# Nanobody edits against a bacterial PilZ domain-containing protein

The target is a bacterial PilZ domain-containing protein: MSQERRIYPRAKMKWPVIVKTDEGSMDGVTSDVTPNGVFIHCQKPLRLNMVFEMAISIPNSEHSITAKAEVVWSNRWGPDDEISPRGMGVRFVNISSEARKFIARAAMNNLKSKEVAPELLQTLQTLVIEIDETKSQAA

The starting nanobody, numbered sequentially along its chain, is: QVQLQESGGGLVQAGGSLRLSCAASGNISSSDSMGWYRQAPGKEREFVAAIIPELGNLYADSVKGRFTISRDNAKNTVYLQMNSLKPEDTAVYYCASGDGDYWGQGTQVTVSS

A model of the two together, with the target as the first chain:
Amino acid sequence: MSQERRIYPRAKMKWPVIVKTDEGSMDGVTSDVTPNGVFIHCQKPLRLNMVFEMAISIPNSEHSITAKAEVVWSNRWGPDDEISPRGMGVRFVNISSEARKFIARAAMNNLKSKEVAPELLQTLQTLVIEIDETKSQAA
Amino acid sequence: QVQLQESGGGLVQAGGSLRLSCAASGNISSSDSMGWYRQAPGKEREFVAAIIPELGNLYADSVKGRFTISRDNAKNTVYLQMNSLKPEDTAVYYCASGDGDYWGQGTQVTVSS
Repeated sequence: MSQERRIYPRAKMKWPVIVKTDEGSMDGVTSDVTPNGVFIHCQKPLRLNMVFEMAISIPNSEHSITAKAEVVWSNRWGPDDEISPRGMGVRFVNISSEARKFIARAAMNNLKSKEVAPELLQTLQTLVIEIDETKSQAA
Repeated sequence: QVQLQESGGGLVQAGGSLRLSCAASGNISSSDSMGWYRQAPGKEREFVAAIIPELGNLYADSVKGRFTISRDNAKNTVYLQMNSLKPEDTAVYYCASGDGDYWGQGTQVTVSS
């Protein structure tokens, strides 16, 4: 069974992204970040179900996240503005447990200053604990 | 091939409600993303709402809090519940597959003041 079925709260964080495809690379910026996937603002969103590699640069950090992702939503229509920008929602199909844990912690920190239901923050804490327990058992 | 058919449009007074339906048939999975778009005369088509199974639902700011997207997976049907309608919501509403390759023919929503 996959823990990717759990819906995590979305944290609004603007992280630079490079989207890598067979046709080249494209710059983007995240708008919403979860341990399961991200929403990416970009000029030429990919088509649904395309699988691609991406690299996320964390501002003011040496942390970098690489992942393989699949397009699960794509808005290629209408005005490209701050309210309804062109972009795509992507789910992670290959990402390290350490990267997922880093994302969960970053999302918790971002959401603590907002009025988010405690149950939703707890989903992020539970993921971190689960990852740490898996590593403890392997040791 | 995917076929999409919208229904539920009509004329409604400002402040009223409508529920749109999008019945999907053909080669489309209940785990696929689906969306609603709209186009008013003389304007570009714009995003309204999307249902994204892995990431949750997404709404344009102009409709957030008033519109709700939902899905009945057994019927392969996506709904758009539209409450507190405004004249600015007047448009042809289209449902679309998440890849944007398949669109319904649209259903007219007219909101009178």

All structures and outcomes here are computed predictions, not experimental measurements.

## 1. I52V

I52V, in the binder's CDR2, is predicted to make little difference to binding. Valine is one carbon shorter than isoleucine but still rests against the target's F39, V72 and W73, although the binder's L55 loses touch with V72. This hydrophobic patch seems to accept either branched side chain. The starting sequence remains the best design so far.

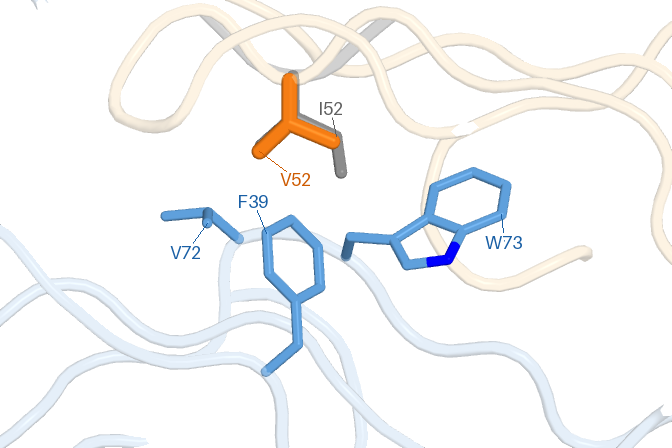
I52V beside the target's F39, V72 and W73, with the old side chain gray, the new one orange and target residues blue. Here and below, any dashes link polar atoms that lie close in one sampled model; only those that persist from model to model count as bonds in the text.

## 2. P53H

With P53H installed in CDR2, the binder is expected to bind about as well as before. Proline only grazes the target's I7, whereas histidine lies against its V72. The added contact brings no evident gain, and proline stays.

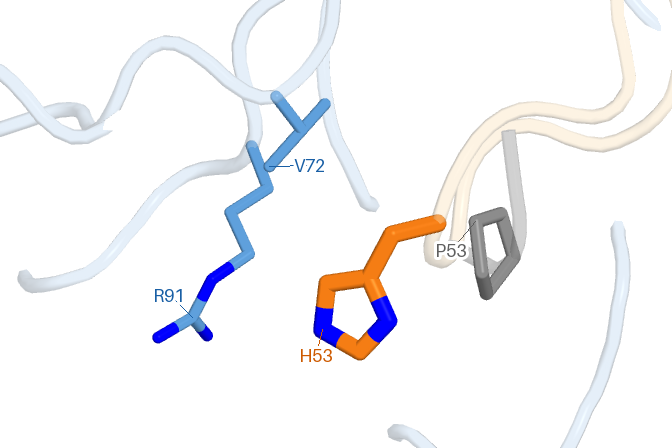
P53H with the target's V72 and R91.

## 3. E54N+L55G+G100V

Against the best design so far, E54N+L55G+G100V is predicted to be far worse. Before the edits, CDR2's E54 touches the target's V72 and R91, L55 nestles among N36, G37, F39, V72, G89 and V90, and CDR3's G100 skims R76 and W77. The mutant cannot be placed reliably on the target. Stripping away the leucine side chain is a plausible cause, but the edits cannot be judged separately.

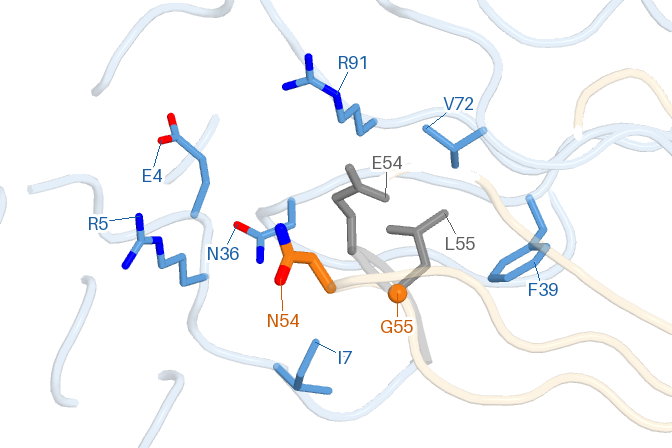
L55G and E54N laid onto the earlier pose, near the target's R5, N36, F39, V72 and R91.

## 4. S33M

The CDR1 mutant S33M looks, in the model, like a worse binder than the best design so far. Serine hydrogen-bonds to the backbone of the target's V72, while the mutant has no dependable bound structure. Methionine is longer and lacks a hydroxyl, so it probably fits this close polar contact poorly.

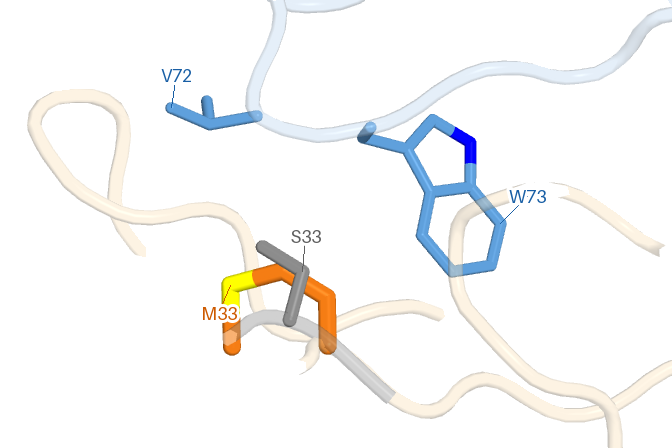
S33M with the target's V72 and W73.

## 5. D101V

Modelled with the target, the CDR3 mutant D101V appears to be a much weaker binder. Aspartate forms a salt bridge with the target's R47. Valine has no charge to offer the arginine, which may be why no convincing complex emerges.

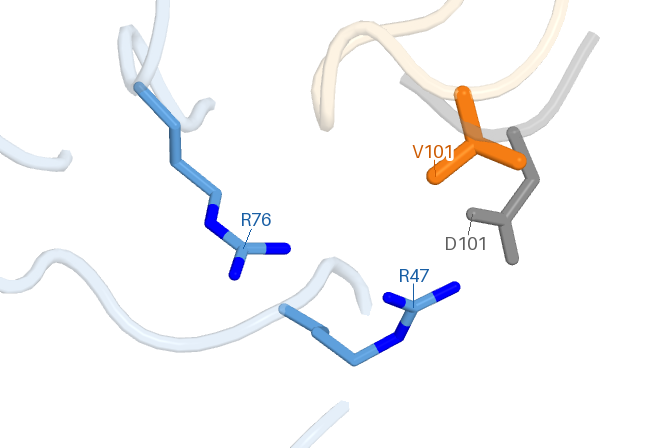
D101V with the target's R47 and R76.

## 6. G98Y

G98Y, also in CDR3, is predicted to hurt binding badly. Glycine brushes the target's L48, W73 and S74, and with tyrosine the binder's placement becomes uncertain. Light contact need not mean spare room: the loop may come this close only because glycine has no side chain.

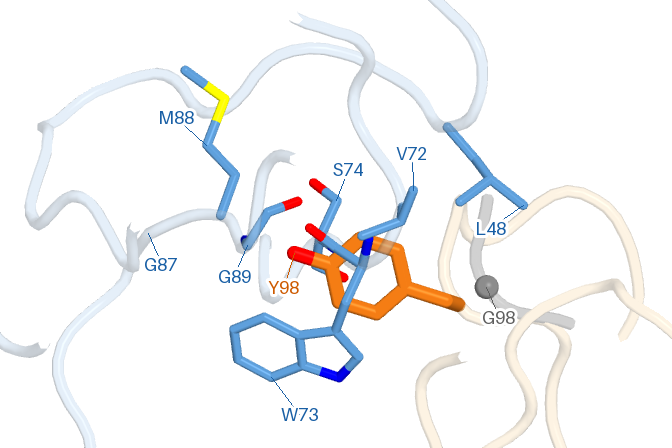
G98Y laid onto the earlier pose, near the target's L48, V72, W73 and S74.

## 7. D101G

With D101G installed, the binder is expected to be far inferior. The group that pairs with the target's R47 is again removed, and again the complex is unresolved. Since glycine and valine both do poorly, the missing carboxylate is a likelier explanation than crowding.

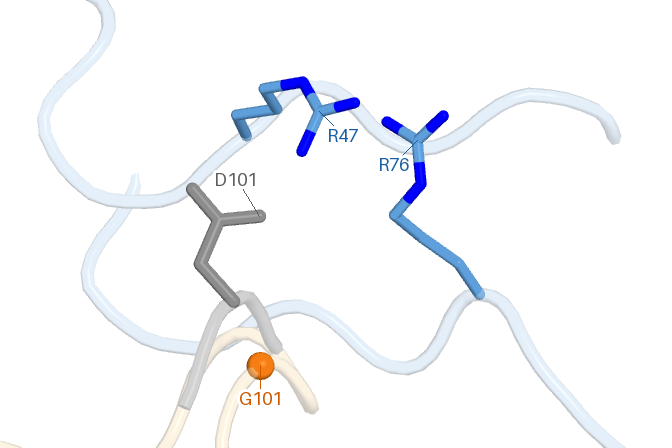
D101G with the target's R47 and R76.

## 8. S33N

For S33N, the prediction is much worse than for the best design so far. Asparagine can donate a hydrogen bond, as serine does to the target's V72 backbone, yet the model finds no trustworthy arrangement. Together with methionine, this suggests that size matters here as well as polarity.

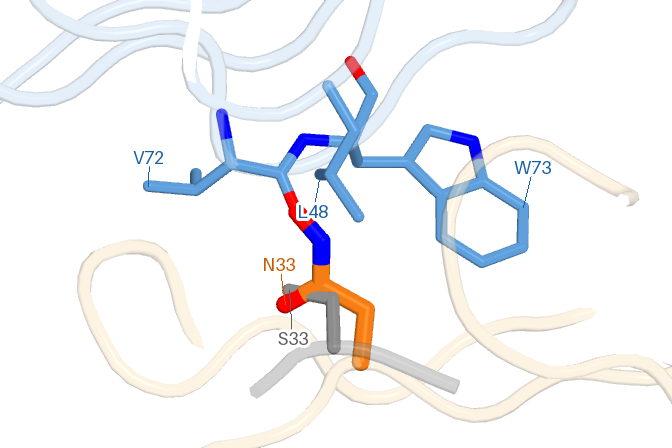
S33N with the target's L48, V72 and W73.

## 9. G100Q

The CDR3 mutant G100Q looks like a better binder in the prediction. Glycine makes only glancing contact with the target's R76 and W77, whereas glutamine hydrogen-bonds to the backbone of S74 and R76. Its amide, on a flexible arm, can both donate and accept such bonds, and probably helps secure the loop. This mutant becomes the best design so far.

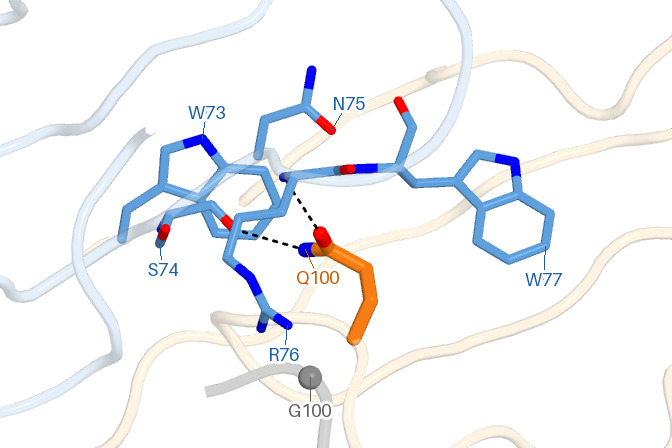
G100Q beside the target's S74, N75, R76 and W77.

## 10. I52F

In the modelled complex, I52F seems to bind far more weakly. Isoleucine touches the target's F39, V72 and W73, but phenylalanine retains only W73. The binder's L55 also loses F39 and G89, and its E54 loses R91. New hydrogen bonds, from E54 to the target's N36 and from D101 to its W77, do not compensate. A patch that accepts valine is apparently too tight for this ring, which seems to displace CDR2.

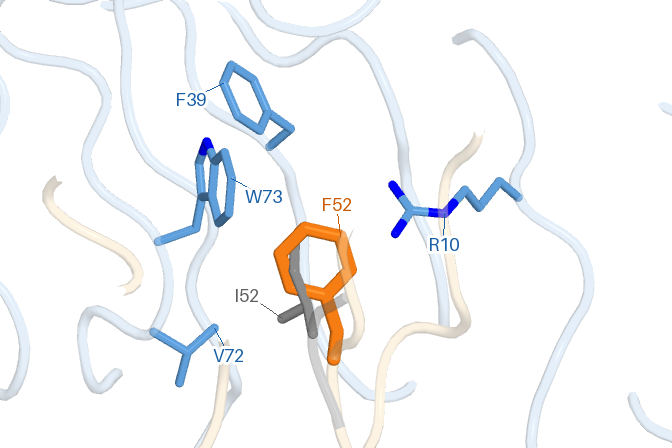
I52F with the target's R10, F39, V72 and W73.

## 11. G35A+S97V+G98D

G35A+S97V+G98D is expected to damage binding severely. G35 in CDR1 and S97 in CDR3 lie lightly against the target's W73, and in the best design so far G98 forms a backbone-to-backbone hydrogen bond with its S74. The mutant yields no reliable complex. All the edits add bulk near W73, so crowding is plausible, though none can be singled out.

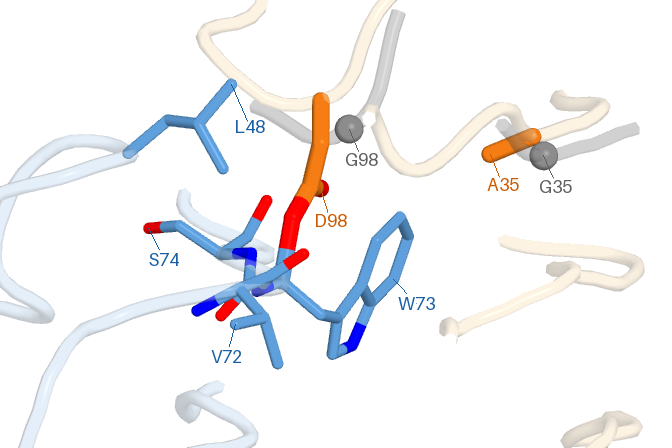
G98D and G35A with the target's L48, V72, W73 and S74.

## 12. L55V

With L55V in CDR2, the model gives an inferior binder. Valine keeps the target's F39 and G89 and picks up V38, but gives up leucine's contacts with N36, G37, V72 and V90. The binder's I52 also loses V72. Gains elsewhere, framework F47 against the target's P85 and an E54 backbone hydrogen bond to its T34, fall short. Leucine's longer reach probably fills this site better.

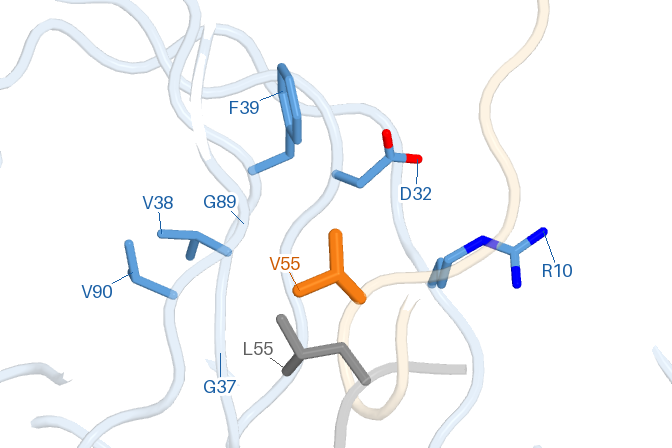
L55V among the target's G37, V38, F39, G89 and V90.

## 13. P53L

Compared with the best design so far, P53L is predicted to be better. Proline's faint contact with the target's I7 becomes an equally faint one with V72, which explains little. The neighbouring E54, however, gains a backbone hydrogen bond to the target's N36. Leucine may let CDR2 settle differently, although losing proline cannot be the whole reason, since histidine gave no gain. P53L is kept alongside G100Q.

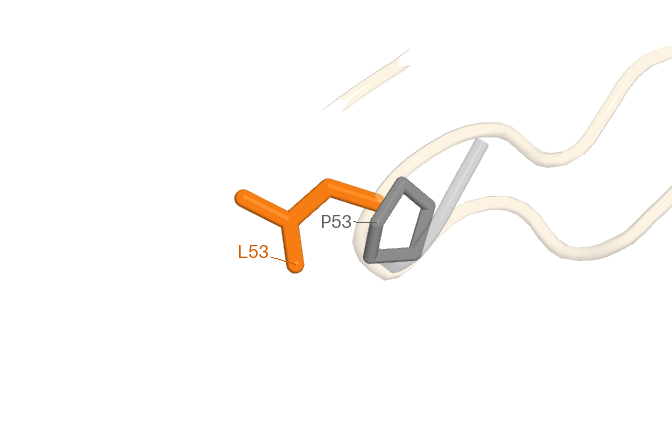
P53L, with no target residue close enough to be drawn.

## 14. G98W

The computed G98W mutant looks like a far worse binder than the best design so far. Glycine's backbone bonds to that of the target's S74, whereas with tryptophan no binding geometry can be trusted. As with tyrosine, a large ring probably keeps the two backbones apart.

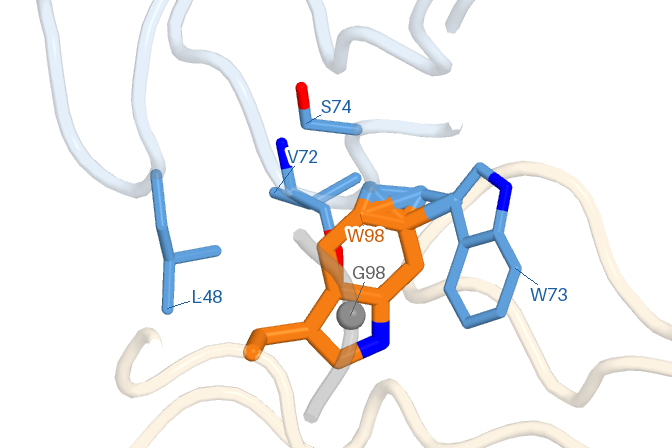
G98W with the target's L48, V72, W73 and S74.

## 15. S33N

Modelled again, now alongside P53L and G100Q, S33N appears to be a much weaker binder. Asparagine keeps the hydrogen bond to the target's V72 backbone, but its surroundings shift. The binder's Y37 gains the target's W73 and N75, and E54 gains V72, while F47 loses I83 and S84, and I52 loses F39. The larger side chain seems to make the bond only by disturbing the fit elsewhere.

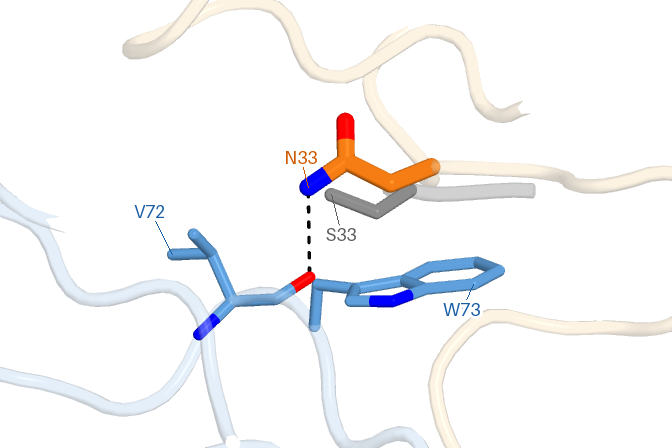
S33N with the target's V72 and W73.

## 16. E54D

E54D is predicted to help binding. By this stage, CDR2's glutamate has a salt bridge with the target's R91 and a backbone hydrogen bond to N36. Aspartate preserves both, adds a salt bridge with R5 and lies against both arginines. The shorter side chain apparently places the same charge where they can share it. E54D joins the best design so far.

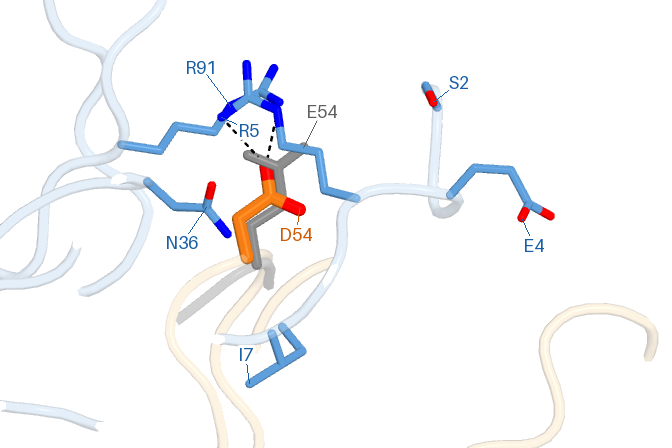
E54D with the target's R5, N36 and R91.

## 17. S30V+L55R+G98I

With S30V+L55R+G98I installed, the binder is expected to be far inferior. Beforehand, CDR1's S30 just reaches the target's L48, G98 bonds to S74, and L55 fills its largely nonpolar site while its backbone bonds to R10. The mutant's position on the target is undetermined. A charge at 55 and bulk at 98 are both plausible liabilities, but their effects cannot be separated from each other or from S30V.

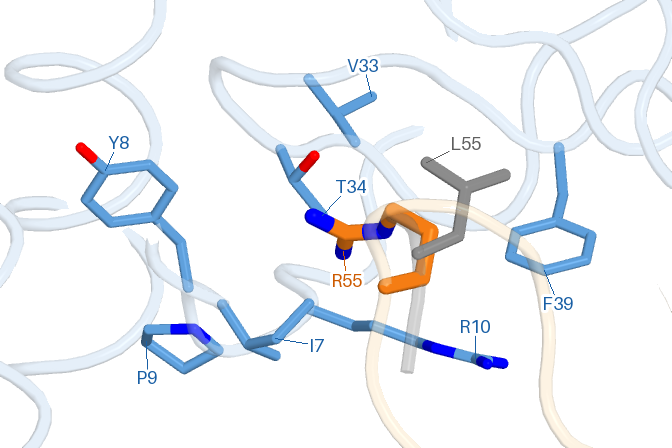
L55R laid onto the earlier pose, near the target's I7, R10, T34 and F39.

## 18. D32K+L58W+D101E

Against the best design so far, D32K+L58W+D101E is computed to be better. In CDR1, the binder's D32 has no stable partner, whereas lysine forms a salt bridge with the target's E70. In CDR2, L58 by now only skims the target's R10 and I83, while tryptophan lays its broad ring against the target's R10 and D32. In CDR3, D101's salt bridge, now with R76, gives way to a hydrogen bond from glutamate to W77.

The binder also loses contacts between its F47, I52 and L55 and the target's W73, F39 and N36, respectively. The new charge pair and aromatic surface may outweigh these losses, but no edit can take the credit alone. All three are kept.

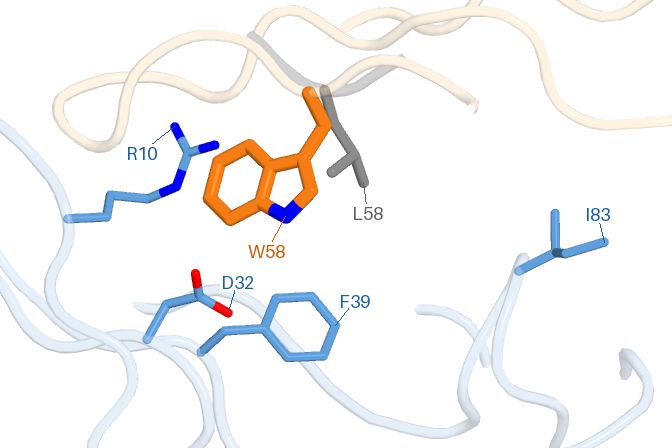
L58W with the target's R10, D32, F39 and I83.

## What the target wants from a binder

The best design overall carries D32K+P53L+E54D+L58W+G100Q+D101E and is predicted to bind far better than the start, with a confidently modelled interface.

Its sequence is: QVQLQESGGGLVQAGGSLRLSCAASGNISSSKSMGWYRQAPGKEREFVAAIILDLGNWYADSVKGRFTISRDNAKNTVYLQMNSLKPEDTAVYYCASGDQEYWGQGTQVTVSS

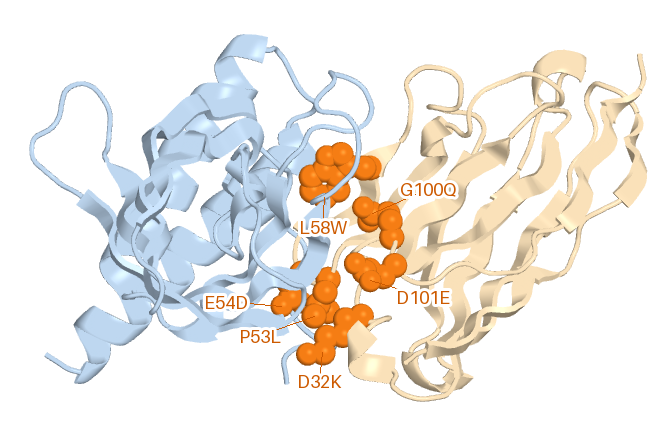
The final complex, with the target pale blue, the binder pale orange and the side chains that differ from the start as orange spheres.

The predictions favor a closely fitted, hydrophobic CDR2: isoleucine or valine at binder position 52 against the target's W73, leucine at 53 by V72 and R91, and leucine at 55 against G37 and G89. An aromatic ring at 52 and a shorter side chain at 55 are best avoided.

They also favor small residues where the binder meets the target's backbone, namely serine at 33 for V72 and glycine at 98 for S74. Every enlargement tried at these positions fares worse. Position 100, by contrast, benefits from glutamine, although its hydrogen bonds are not among the final model's main contacts.

Around this core, the models prefer aspartate at 54 for the target's R5 and R91, and an acidic residue at 101 rather than valine or glycine. Lysine at 32, facing the target's E70, and tryptophan at 58, against its R10 and D32, are supported only as a set with glutamate at 101.